Biochemist: What surface does this minibinder cover on its target, a Bacteroidota protein annotated as a nuclear pore complex subunit?
Target: MKEFTLNRDKTTPMVSFDPLKGLLEIKGSSIPEDSHKFYQPLLSWVEEYIALFPPSITINLQFDYLNTSSSKWILKILQMLATYHHNKKCVKFNWYYDEQDIHDTGHYYQSLLDVEFNFIEYR
Starting binder: QKLDERPKFRELYEKFKQLIRAFRKNGKKPSKKALRRLLFFMRIFRLFADDEDEELAKLFEEIDKAAFDSDDKDEEELEELIDLFLEEFDELEA

Here is the predicted structure of the unmutated complex.
Amino acid sequence: MKEFTLNRDKTTPMVSFDPLKGLLEIKGSSIPEDSHKFYQPLLSWVEEYIALFPPSITINLQFDYLNTSSSKWILKILQMLATYHHNKKCVKFNWYYDEQDIHDTGHYYQSLLDVEFNFIEYR
Amino acid sequence: QKLDERPKFRELYEKFKQLIRAFRKNGKKPSKKALRRLLFFMRIFRLFADDEDEELAKLFEEIDKAAFDSDDKDEEELEELIDLFLEEFDELEA
């Protein structure tokens, strides 16, 4: 399965999905003009990846800003990984934050998905 | 997905109402921290907002854009959008 990478831009995050390392990273500000167009490929990639039954996955999420439409897509991605985690107990969820609203969003996702996040403050 | 039935959702909803009413009472533009707090609640409500309420969805997008682009000029536009959101919110409560 091929890796998926996108460079960080002013309004869209960096994406680095490495299937060999089992390392999924999304970092930066997420305010895409078309959140469906930006996130649908990411969701499809994750769906294909977990169908290969990877032995472990680490997801690192570090948002400087996260708009409301992107937050729905992030939840979709995290739900897919959480379902896989409940079956295989093999996903580590790392939520990075430098602002309280991002920290609270991560805690809300954690509660909704019934998985444990590692919360990591930066800066 | 059963978020609307949880006591934690009701607690968040009450805090959101308090924050909105505080913005209306003060009449001042919000600080960046207050604005980011508002955005947290808006993310939560967007997750459960009826997708058929396209007017509310557009309002969410307008506020997000203004908040991300916030500088002195955009702060006046953001205040207008917050006022519109508060009016819509009061109609939902009625």

Structural biologist: It covers a patch of helices and adjoining loops. The target offers a loop from D64 to N67, a helical stretch bearing T68, K72 and L75, and another running from acidic D101 to aromatic Y108 and Y109. The binder meets them mainly with its second and third helices. All structures and outcomes here are computed, not measured, so any effect on binding may be mistaken.

Biochemist: What do R36L and R43E do in the binder's second helix?

Structural biologist: The design ranks far worse. Both arginines form salt bridges with target D101 and hydrogen-bond to the backbone of the target loop. The variant has no reliable pose. Leucine removes a positive charge and glutamate brings a negative one toward D101, but their effects cannot be separated.

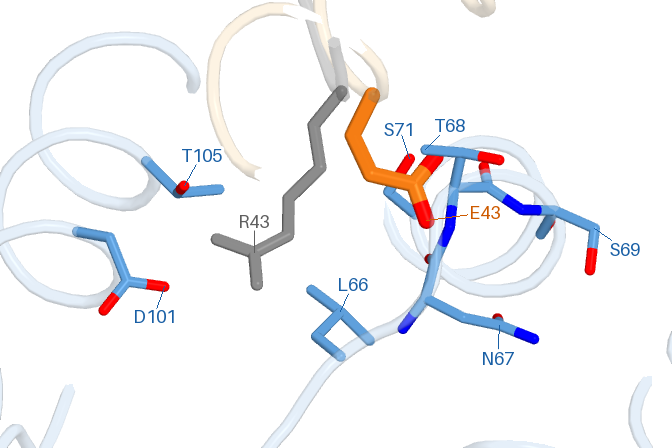
R43E laid onto the earlier pose near target L66, D101 and T105, with the old side chain gray, the new one orange and target residues blue. Only one of the repeated predictions is pictured each time, with dashes for its possible hydrogen bonds; some don't hold up in repeat predictions, and the text doesn't count them.

Biochemist: And R46T in that helix, with D51K in the following loop?

Structural biologist: The calculation strongly disfavors the pair. Binder R46 hydrogen-bonds to target T68, though it sits near the like charge of target K72, while binder D51 forms a salt bridge with that lysine. The variant cannot be placed with confidence. Threonine may be too short, lysine may repel K72, or both.

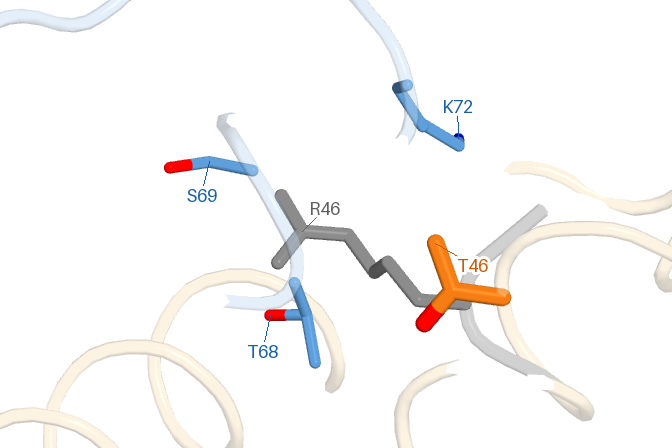
R46T beside target T68, S69 and K72.

Biochemist: What about D64M in the binder's third helix?

Structural biologist: It ranks far worse. The aspartate hydrogen-bonds to target Y65 and T68, including the backbone of T68. With methionine, no dependable pose emerges, which suggests that this spot needs a compact hydrogen-bond acceptor.

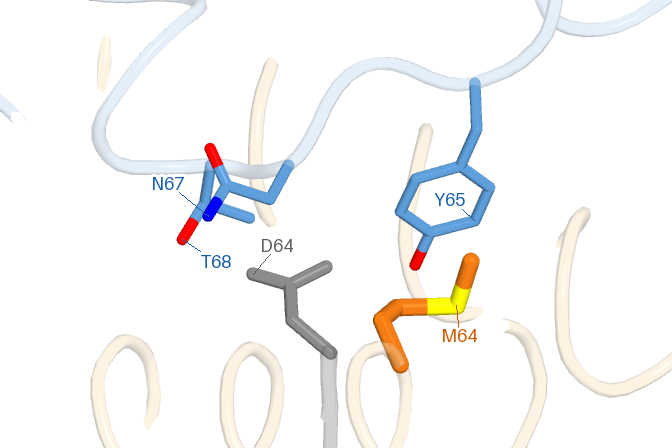
D64M laid onto the earlier pose near target Y65, N67 and T68.

Biochemist: How does R36A fare alone?

Structural biologist: It ranks worse, and its placement is uncertain. Alanine can neither pair with target D101 nor reach the backbone of target D64, so the arginine's length and charge probably both help.

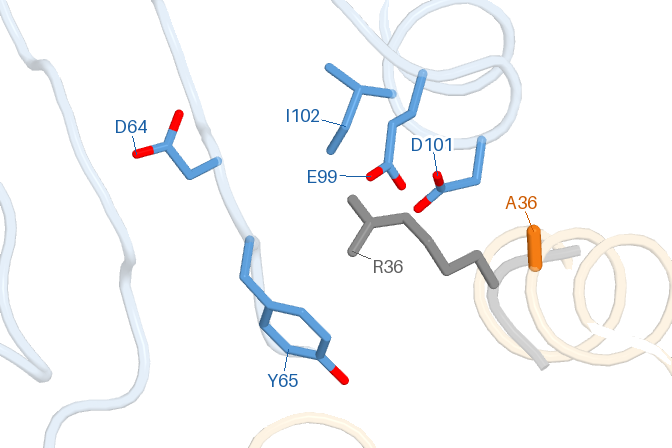
R36A near target D64, E99 and D101.

Biochemist: What happens with Q1N, at the binder's N-terminus?

Structural biologist: The design ranks better and becomes the running best. Glutamine only grazes target L112, and asparagine has no lasting target contact. Elsewhere, binder R46 and A49 gain backbone hydrogen bonds with target K72, and binder L47 meets target Y109. The contacts don't show how so distant a replacement causes this.

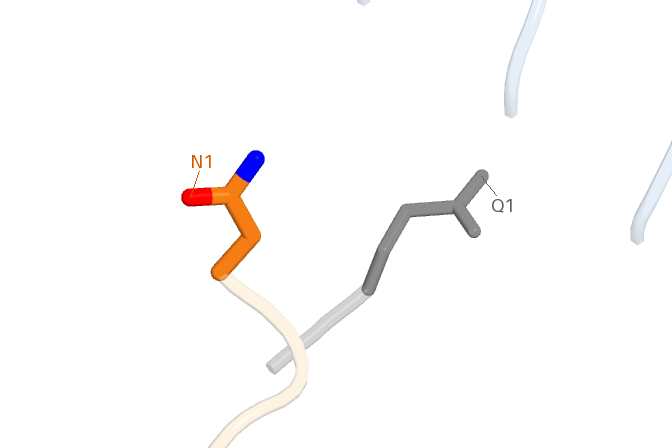
Q1N, with the old binder laid onto the new pose and no target residue close enough to draw.

Biochemist: Building on that, what about R36H with F68W?

Structural biologist: Together they rank far worse, leaving no trustworthy pose. Histidine is shorter than arginine and mostly neutral, a poor substitute opposite target D101. Binder F68 rests against target I31 and Y65, where tryptophan might be too bulky. Either could be responsible.

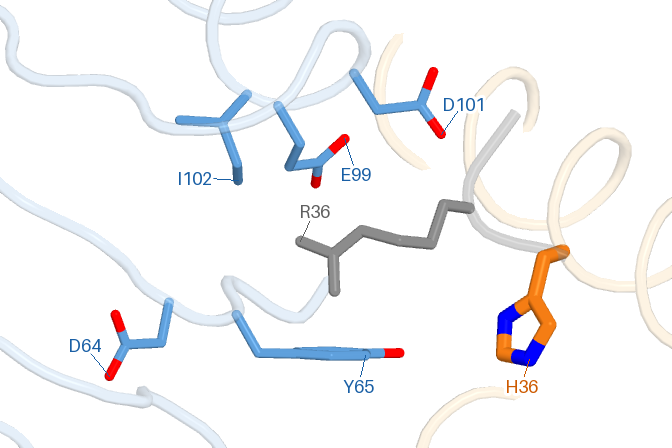
R36H near target D64, E99 and D101.

Biochemist: And I44V, in the second helix?

Structural biologist: It is disfavored by the calculation. Valine, one carbon smaller, still lies against target Y108. Around it, binder F40 gains contact with Y108, but binder L47 loses target Y109 and binder R46 loses its backbone hydrogen bond with target K72. The cost may come from this resettling.

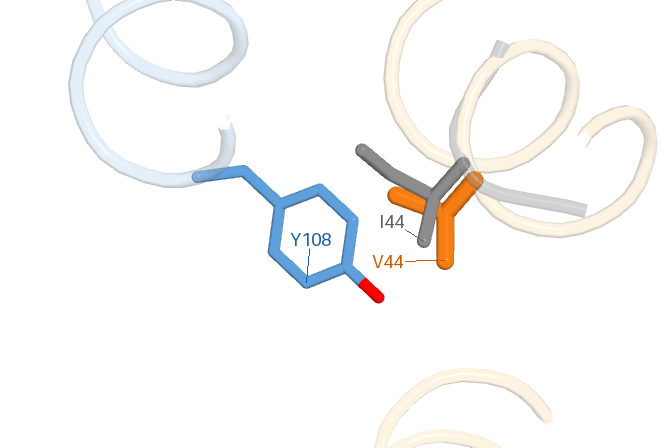
I44V beside target Y108.

Biochemist: What does R36Q do?

Structural biologist: The design ranks far worse, and the model cannot settle on a pose. Glutamine can donate hydrogen bonds but has no charge for a salt bridge with target D101, so polarity alone seems insufficient.

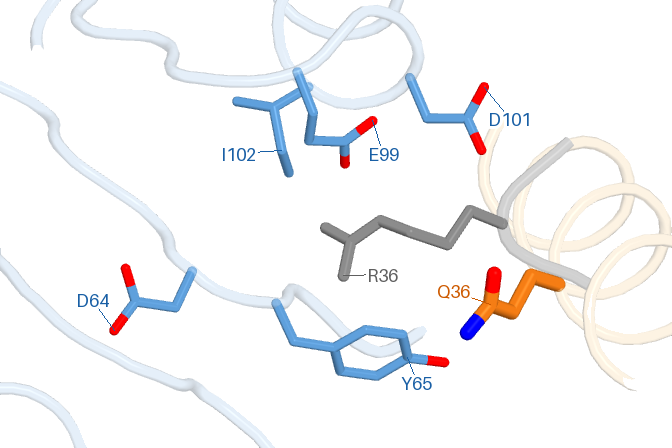
R36Q near target D64, E99 and D101.

Biochemist: How about E5I, in the binder's opening loop, with R43V?

Structural biologist: That combination is heavily disfavored. Binder E5 only brushes target L112, and isoleucine makes no persistent contact. Valine at 43 touches target N67 and S71 but gives up the arginine's bonds to target D101, T105 and the L66 backbone. Binder R36 also loses its salt bridge with D101. The broken polar network is the likelier cause, though neither replacement is isolated.

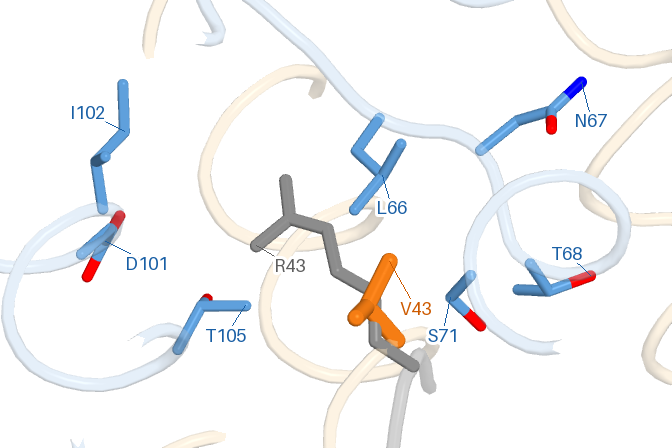
R43V near target L66, N67, S71, D101 and T105.

Biochemist: What comes of F40L together with F68Y?

Structural biologist: They rank far worse, without a credible pose. Binder F40 spreads across target D101, D104 and T105, a surface leucine may cover less well. Tyrosine at 68 adds a hydroxyl near target I31 and Y65. Their shares of the loss are unknown.

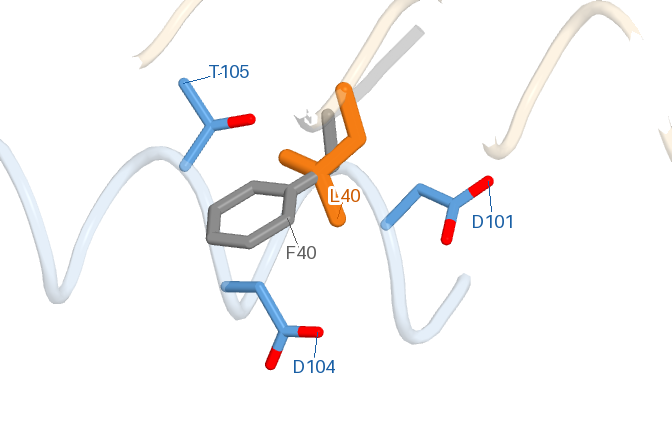
F40L beside target D101, D104 and T105.

Biochemist: And A67I, in the third helix?

Structural biologist: The calculation strongly favors it, making this the running best. Alanine and isoleucine both merely skim target Y65, so the contacts don't explain the gain. The larger hydrophobic side chain might steady the binder's own packing, but that is conjecture.

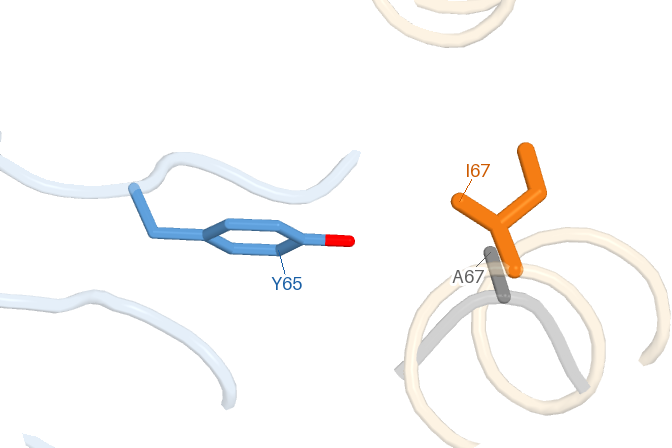
A67I beside target Y65.

Biochemist: How does R36Q behave with I67 in place?

Structural biologist: It ranks worse. This time a pose holds: glutamine touches target D101 but loses the salt bridge, the contact with target E99 and the hydrogen bond to the backbone of target D64. Binder L47 gains contact with target K72, apparently too little to compensate.

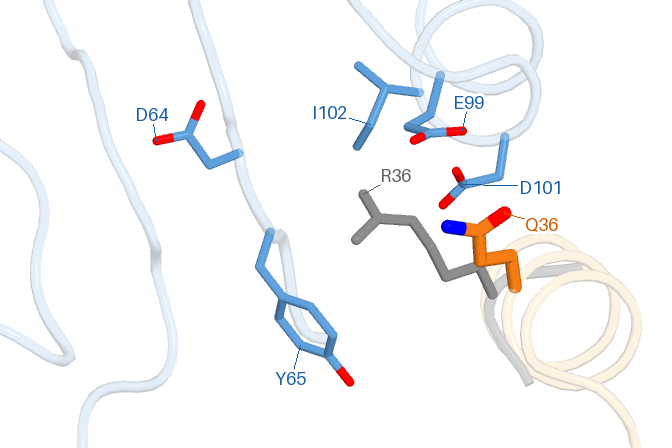
R36Q near target D64, E99 and D101.

Biochemist: What about F68V with E79I, in the binder's fourth helix?

Structural biologist: This design ranks better, and both replacements enter the running best. Valine keeps the contacts with target I31 and Y65, so a ring seems unnecessary there. Neither residue at 79 makes lasting contact with the target. Binder R46 gains a hydrogen bond to target T68, and its charge no longer sits close to target K72. That may help, but neither replacement can take the credit alone.

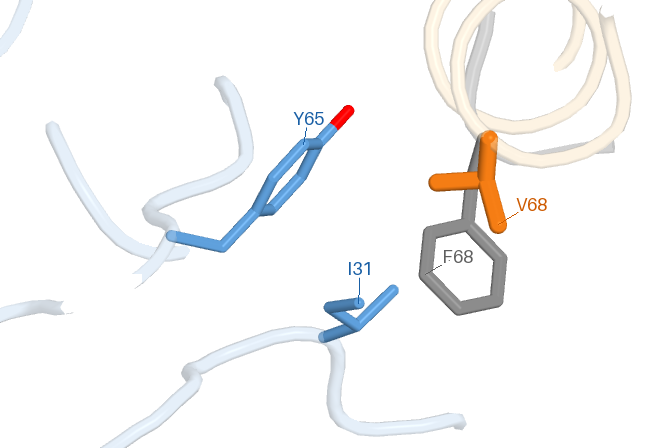
F68V beside target I31 and Y65.

Biochemist: And R36Q combined with F60L?

Structural biologist: The pair ranks far worse, and its position on the target is unresolved. Besides removing the charge facing target D101, it shrinks binder F60, which leans on target T68 from the third helix. R36Q is already disfavored alone, so the leucine's part is unclear.

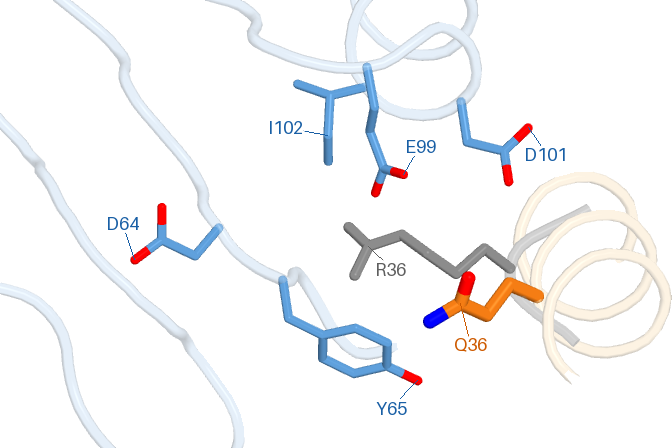
R36Q near target D64, E99 and D101.

Biochemist: What does I44V do in this background?

Structural biologist: It ranks about the same, so isoleucine stays. Valine again touches target Y108. Binder D64 gains a hydrogen bond to the backbone of target S69, while binder L47 and F60 lose target S71 and T68, respectively. The price of the smaller side chain seems to depend on its surroundings.

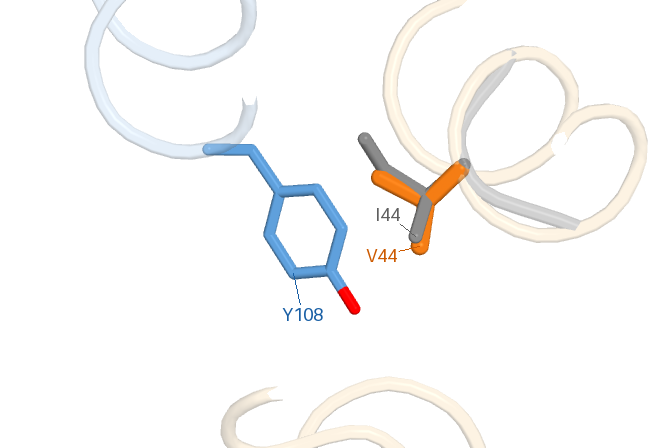
I44V beside target Y108.

Biochemist: And R21K, in the first helix?

Structural biologist: The ranking is essentially unchanged, and arginine is kept. Neither side chain engages the target steadily, and the charge is conserved, which fits a neutral result.

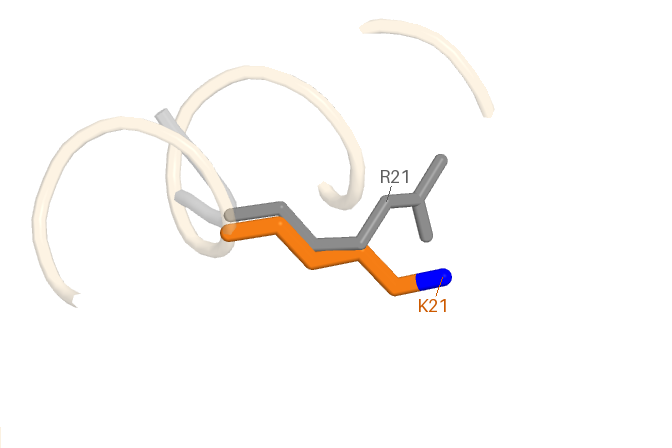
R21K, with no target residue close enough to draw.

Biochemist: Which design is best overall?

Structural biologist: The one carrying Q1N, A67I, F68V and E79I. It ranks far better than the start, and its interface is predicted with confidence.
Final binder: NKLDERPKFRELYEKFKQLIRAFRKNGKKPSKKALRRLLFFMRIFRLFADDEDEELAKLFEEIDKAIVDSDDKDEEELIELIDLFLEEFDELEA

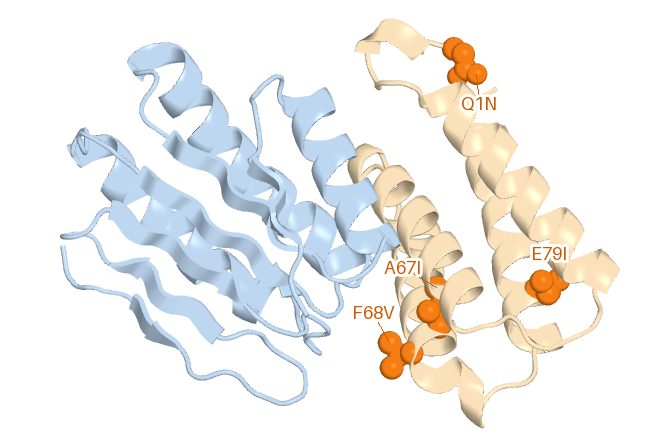
The final complex, with the target pale blue, the binder pale orange and side chains that differ from the start as orange spheres.

Biochemist: So what does this target want from a binder?

Structural biologist: The predictions favor long, positive side chains at binder 36 and 43, where arginines pair with target D101 and hydrogen-bond to the loop backbone. They also favor aspartate at binder 64, bonding to target T68. Binder R46 and D51 serve target T68 and K72, though they are only tested together.

Around those polar anchors, the favored design is hydrophobic. Binder F40 covers target D104 and T105, binder I44, L47 and F48 gather around target Y108, and binder F60 meets target T68. Isoleucine is preferred at binder 67 despite little target contact, and valine suffices at 68 against target I31 and Y65.

The calculations argue against removing the charge at binder 36 or putting methionine at 64. More tentatively, since the evidence comes from paired replacements, they argue against losing R43, placing lysine opposite target K72, shrinking F40 or enlarging the side chain at binder 68.